Side-chain edits in a nanobody against a bacterial DUF3791 domain-containing protein

The largely helical site on this bacterial DUF3791 domain-containing protein posed a problem of mixed chemistry. Nonpolar side chains lay among charged ones, and a binder had to cover the former without stripping water from the latter and leaving them unpaired.

Target sequence: MDGEVLEKVYQERLEERIIAYLAQVRKCSLEEAMDLYYQSKLADKIHEGVEGIQYLDYKVLVQILEETELSAKHS

Starting nanobody sequence: QVQLVESGGGMVQPGGSLRLSCAASGFTPNTIFMSWVRRAPGKGPEWVSTIFLTGGTTSYAESVEGRFTISRDNAKNTLYLQMNSLKPEDTALYYCAKLSSSDGKDISFYWGQGTQVTVSS

Backbone model:
Amino acid sequence: MDGEVLEKVYQERLEERIIAYLAQVRKCSLEEAMDLYYQSKLADKIHEGVEGIQYLDYKVLVQILEETELSAKHS
Amino acid sequence: QVQLVESGGGMVQPGGSLRLSCAASGFTPNTIFMSWVRRAPGKGPEWVSTIFLTGGTTSYAESVEGRFTISRDNAKNTLYLQMNSLKPEDTALYYCAKLSSSDGKDISFYWGQGTQVTVSS
């Protein structure tokens, strides 16, 4: 089996879990969660795959996103 | 430069206990979390546990929940993993990892070199 294809499948499944859980935690739509995730620096690091951050649990990755990039807005 | 140094690994029999330590040195702004990740022979990395520094929130992989406890000593900047009821499948190189943020946009992720845990009868 092609190692490059396996890594792409792994990344896609990881991202699906991140987006679904992010929508749940923020109580927002999947579309909104998808926009938040794909614009993030975290998404860039996961796509690069060089640092190994993609091997953390998806719930941990969502908490990272919440605490580093999405914590800012107050009304 | 950040350095993470793990220690406390060793050889134990099934059912035994070990306590791993990870000493962090060097400057990092705004540490967000610290984690343990392990790599068994011939396998890819497997996340074990994370502690978030702001609230002390902890989480565990299902395979270790109830047996492993992550903790941190903020005064000593040291991460711990208490491993009880060890099983042969816990045999792995255990890595400490740390995530820091600067300016709210840049994420820096750091790994140690690992400490070996071998559970064998």

All structures and outcomes were computed, not measured. Numbering ran sequentially along each chain rather than by an antibody scheme, and every edit was to the binder.

Round 1 put lysine in place of Thr50 and isoleucine in place of both Leu99 and Phe109. The starting design had no reliable pose, so their contacts were unknown. The variant was predicted to be the weaker binder and was dropped. It too lacked a dependable pose, leaving the loss unexplained.

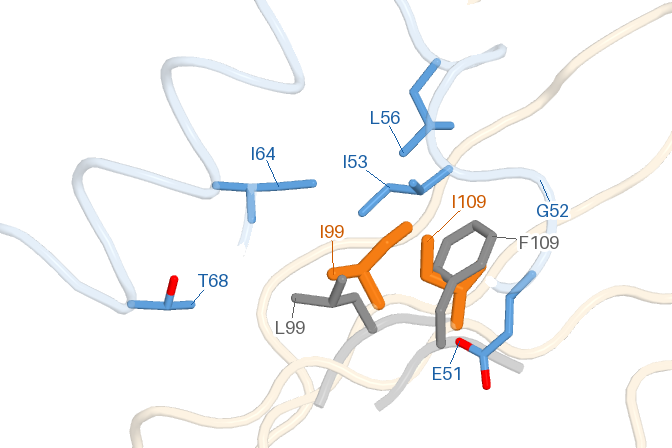
Isoleucine in place of Phe109 and Leu99, with old side chains gray, new ones orange, and target residues including Glu51, Ile53 and Ile64 blue. In every panel, a dashed line is a polar contact in that particular model; the text goes by what most predictions agree on, which may be fewer bonds.

Round 2 tried valine in place of Ser101, proline in place of Ile107 and leucine in place of Phe109, all CDR3 residues without known contacts. Predicted affinity stayed about level, and the starting design was retained. No clear binding mode emerged.

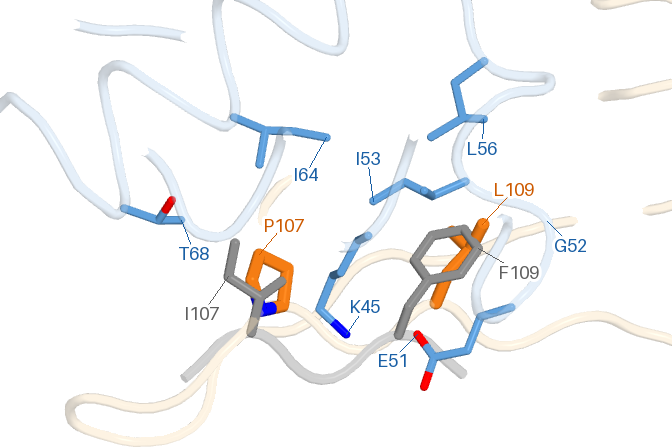
Leucine in place of Phe109 and proline in place of Ile107, with target Lys45, Glu51 and Ile53.

Round 3 put tyrosine in place of Thr50, asparagine in place of Phe52 and serine in place of Gly104, whose partners were likewise unknown. This binder was expected to bind less avidly than the start and was discarded. Its uncertain placement offered no explanation.

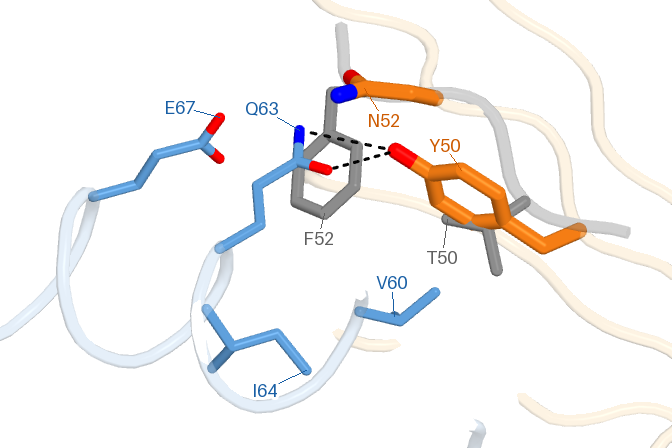
Asparagine in place of Phe52 and tyrosine in place of Thr50, with target Val60, Gln63 and Ile64.

Round 4 combined aspartate in place of Gly104, proline in place of Ile107 and leucine in place of Phe109, again without known contacts. The prediction suggested little effect on affinity, so the start was kept. The pose remained unresolved.

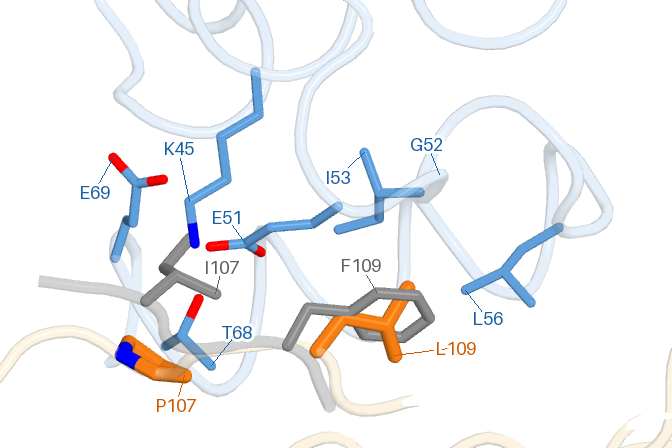
Leucine in place of Phe109 and proline in place of Ile107, with target Lys45, Glu51 and Leu56.

Round 5 put tryptophan in place of Phe52 and leucine in place of Phe109, neither with an assigned partner. This form was predicted to grip more tightly and became the best design so far. In its now credible pose, Trp52 lay against target Val60, Gln63 and Glu67. Leu109 met target Glu51, Ile53 and Leu56, with a backbone hydrogen bond to Glu51. Leu109 had brought no gain in earlier combinations, hinting that the broad indole mattered, but neither edit was isolated.

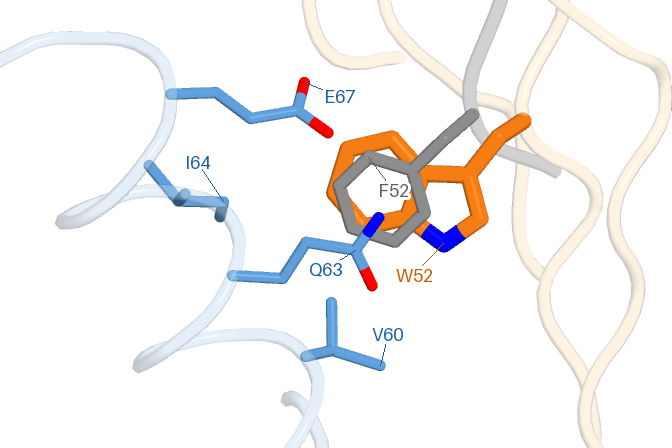
Tryptophan in place of Phe52, with target Val60, Gln63, Ile64 and Glu67.

Round 6 tried tyrosine in place of Trp52, which covered target Val60, Gln63 and Glu67, and glutamate in place of Ile107, which touched target Lys45 and made a backbone hydrogen bond to it. In the prediction, the pair strongly disfavored complex formation, and it was dropped. The defined pose vanished, perhaps because both edits removed nonpolar surface.

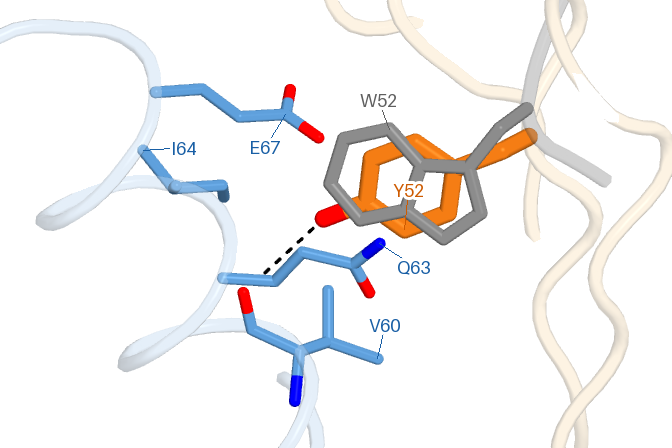
Tyrosine in place of Trp52, with target Val60, Gln63, Ile64 and Glu67.

Round 7 put alanine in place of Ser35 and threonine in place of Ser59, which grazed target Leu56 and Val60, respectively. The variant was computed to be neither clearly stronger nor weaker and was not adopted. Ala35 had no lasting contact and Thr59 still grazed Val60, suggesting that small changes at the rim mattered little.

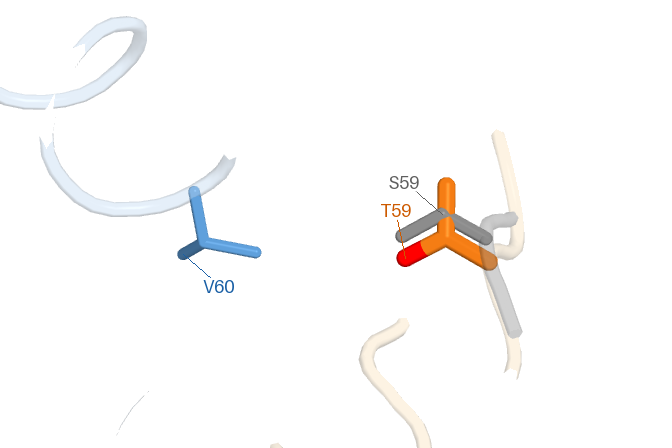
Threonine in place of Ser59, with target Val60.

Round 8 put leucine in place of Ile32, asparagine in place of Lys105 and valine in place of Ile107. Ile32 had brushed target Glu67 and Thr68, Lys105 had brushed target Lys41 and Thr68, and Ile107 had held target Lys45. Predicted affinity rose sharply, and all three edits were carried forward. Leu32 skimmed Thr68, Asn105 settled against target Glu69, Val107 preserved the Lys45 contacts, and binder Asp106 gained a salt bridge to Lys45. Removing a positive charge near the target's lysines may have helped, though the credit could not be divided.

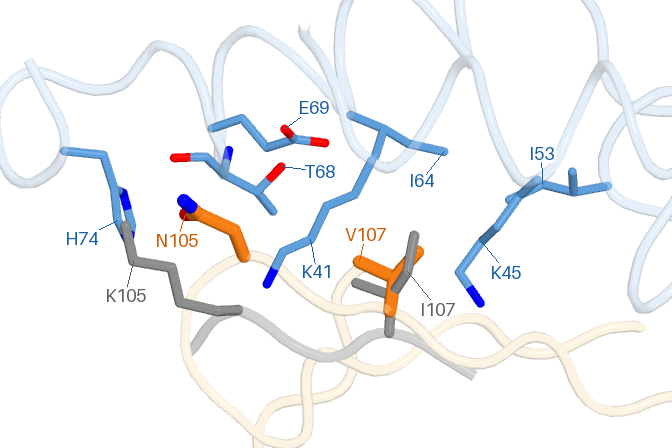
Valine in place of Ile107 and asparagine in place of Lys105, with target Lys41, Lys45 and Glu69.

Round 9 tried tyrosine in place of Phe33, arginine in place of Ser59 and valine in place of Leu99. On the target, Phe33 had covered Leu56, Val60 and Ile64, Ser59 had grazed Val60, and Leu99 had met Ile64. This binder was expected to bind far less avidly and was discarded. Tyr33 retained only Ile64, while Arg59 and Val99 made glancing contacts. Binder Trp52 lost target Val60 and Ile64, and Asn105 lost target Glu69. Added polarity and a shorter side chain plausibly loosened the nonpolar packing.

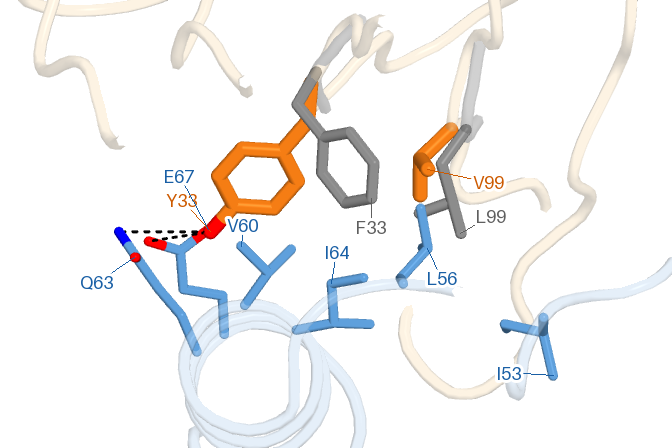
Tyrosine in place of Phe33 and valine in place of Leu99, with target Leu56, Val60 and Ile64.

Round 10 put glycine in place of Pro29, glutamate in place of Thr54 and isoleucine in place of Val107. Only Val107 had a steady partner, target Lys45. The prediction flagged an affinity loss, and the edits were dropped. Ile107 added target Thr68 and binder Trp52 hydrogen-bonded to target Gln63, but Asn105 left target Glu69 and the Asp106 salt bridge broke. The larger residue at 107 may have shifted CDR3, although the other edits could have contributed.

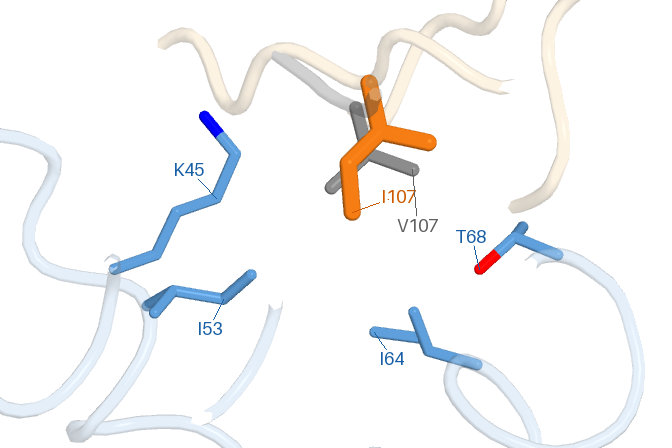
Isoleucine in place of Val107, with target Lys45 and Thr68.

Round 11 tried tryptophan in place of Asn105, which rested on target Glu69, and histidine in place of Leu109, which met target Glu51, Ile53 and Leu56. This form was predicted to grip far less tightly and was set aside. No reliable pose remained, so bulk at 105 and polarity at 109 were only possible causes.

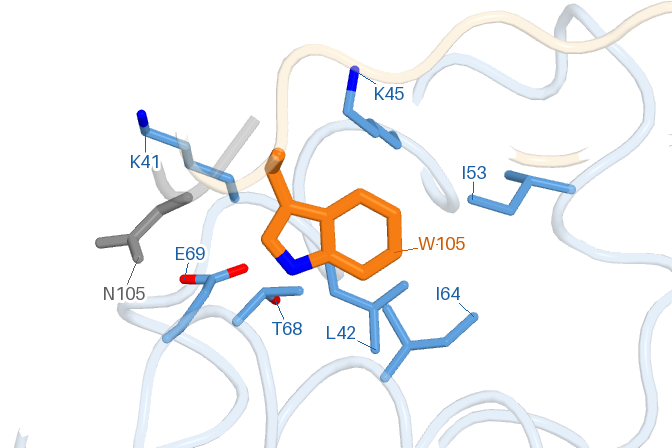
Tryptophan in place of Asn105, with target Lys41, Lys45, Thr68 and Glu69.

Round 12 put histidine in place of Asn105 and glycine in place of Asp106, the respective partners of target Glu69 and Lys45. As modelled, the pair disfavored complex formation and was not kept. His105 only brushed target Lys41, and Gly106 had no steady contact. Binder Val107 gained target Thr68, but Trp52 lost target Ile64 and Glu67. The missing salt bridge and a more flexible loop may both have counted.

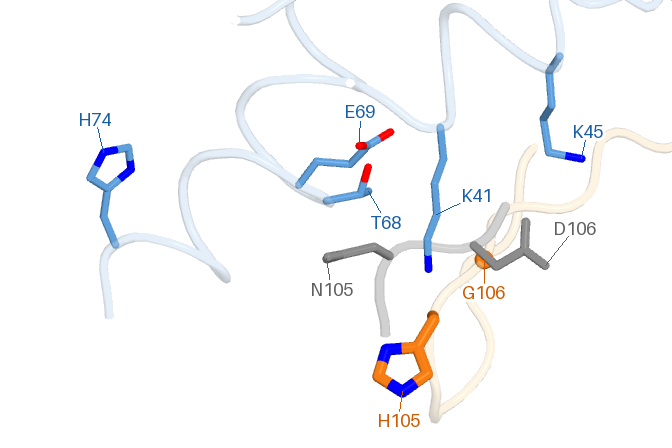
Histidine in place of Asn105 and glycine in place of Asp106, with target Lys41, Lys45 and Glu69.

Round 13 combined threonine in place of Trp52, glutamine in place of Asn105 and lysine in place of Ser108. On the target, Trp52 had spanned Val60, Gln63, Ile64 and Glu67, Asn105 had met Glu69, and Ser108 had grazed Glu51. The variant was predicted to be much the weaker binder and was dropped. Its pose was undefined, possibly because threonine could not cover the indole's footprint.

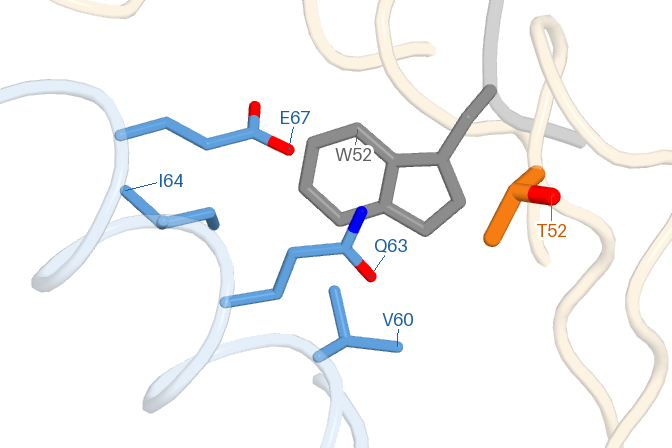
Threonine in place of Trp52, with target Val60, Gln63, Ile64 and Glu67.

Round 14 put tyrosine in place of Leu32, histidine in place of Trp52 and tryptophan in place of Val107. The old residues had respectively skimmed target Thr68, lain along the helix from Val60 to Glu67, and held Lys45. Computed affinity fell steeply, and the variant was discarded. Tyr32 met target Glu67 and Thr68, and Trp107 spread across target Leu42, Lys45, Ile53, Ile64, Thr68 and Glu69. However, His52 kept only target Gln63, with a hydrogen bond, while binder Asn105 and Asp106 lost their partners. The new aromatic packing apparently could not offset those losses.

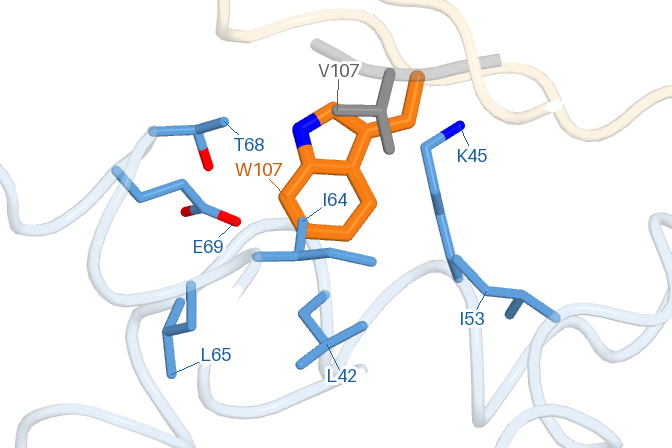
Tryptophan in place of Val107, with target Leu42, Lys45, Ile53 and Ile64.

Round 15 tried leucine in place of Phe33, serine in place of Gly55 and asparagine in place of Gly104. Phe33 had covered target Leu56, Val60 and Ile64, while neither glycine had a steady partner. This binder was expected to bind more avidly and became the best design so far. Leu33 touched only Ile64, Ser55 stayed free, and Asn104 made a backbone hydrogen bond to target Lys41. Binder Leu99 gained target Ile53 as Leu109 lost target Leu56. The new bond, repacking or stiffer loops could each have explained the gain.

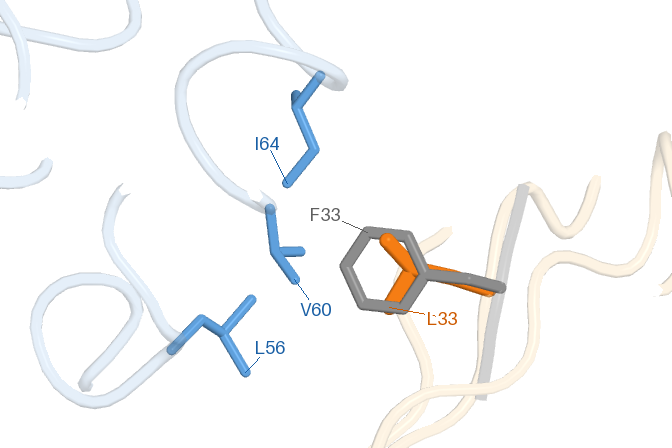
Leucine in place of Phe33, with target Leu56, Val60 and Ile64.

Round 16 put histidine in place of Thr50, tyrosine in place of Asp106 and methionine in place of Leu109. Thr50 had rested on target Val60, Asp106 by then only brushed target Lys41, and Leu109 had met target Glu51 and Ile53. The prediction flagged a large affinity loss, and the edits were dropped. No dependable pose survived, though crowding at position 50 was one possible cause.

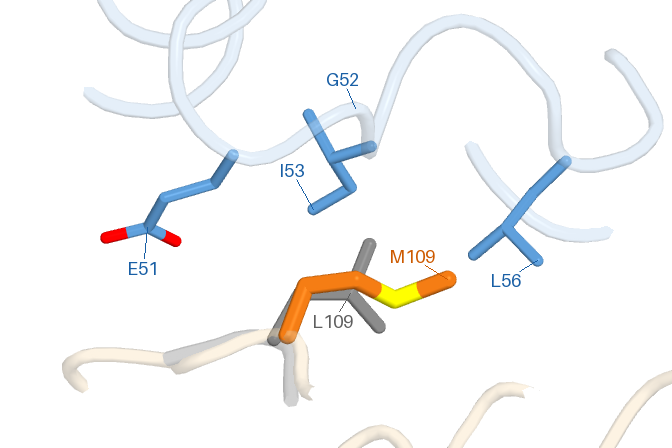
Methionine in place of Leu109, with target Glu51, Gly52, Ile53 and Leu56.

Round 17 tried isoleucine in place of Leu32, asparagine in place of Thr50 and phenylalanine in place of Leu109. The old residues had respectively skimmed target Thr68, rested on Val60, and met Glu51 and Ile53. This form was predicted to grip far less tightly and was set aside. Those contacts persisted, Ile32 also grazed target Glu67, and Phe109 added target Gly52 and Leu56, so the contacts did not explain the loss.

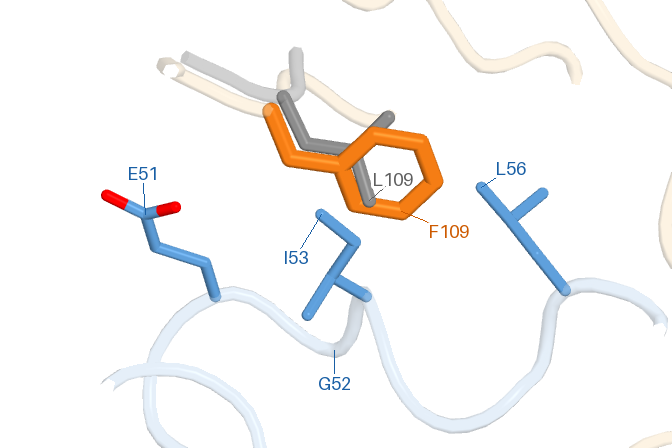
Phenylalanine in place of Leu109, with target Glu51, Gly52, Ile53 and Leu56.

The best design overall came from round 15 and was predicted to bind far better than the start. It carried Trp52 and Leu109 from round 5, Leu32, Asn105 and Val107 from round 8, and Leu33, Ser55 and Asn104 from round 15.

Final sequence: QVQLVESGGGMVQPGGSLRLSCAASGFTPNTLLMSWVRRAPGKGPEWVSTIWLTSGTTSYAESVEGRFTISRDNAKNTLYLQMNSLKPEDTALYYCAKLSSSDNNDVSLYWGQGTQVTVSS

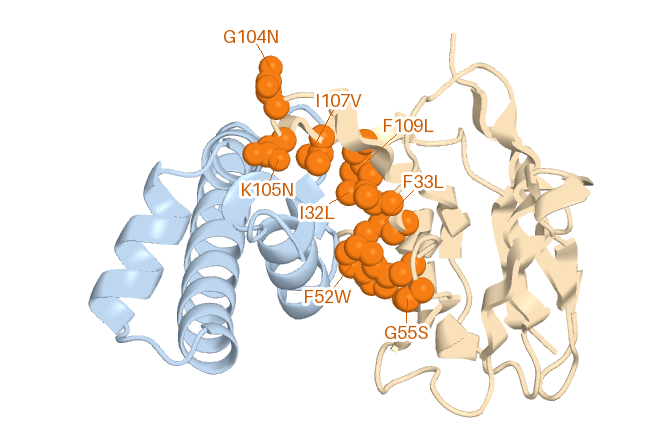
The whole final complex, with the target pale blue, the binder pale orange, and side chains that differ from the start as orange spheres.

The predictions favored a binder that covered the target's nonpolar patch with tryptophan and medium-sized aliphatic side chains. Trp52 lay along target Gln63, Ile64 and Glu67, Leu33 and Leu99 converged on target Ile64, Leu99 and Leu109 shared target Ile53, and compact Thr50 met target Val60. In the framework, Trp47 covered target Leu56, Asp57 and Val60, and Pro45 met target Tyr55.

At the charged border, the favored design used hydrogen bonds involving backbone atoms, linking Asn104 to target Lys41, Val107 to target Lys45, and Leu109 and Trp111 to target Glu51. A small neutral amide at 105 suited target Thr68 and Glu69. Although edits always came in groups, the predictions argued against shrinking Trp52, replacing Thr50 with larger or more polar residues, or adding bulk at 105 and 107, even where that bulk made new contacts.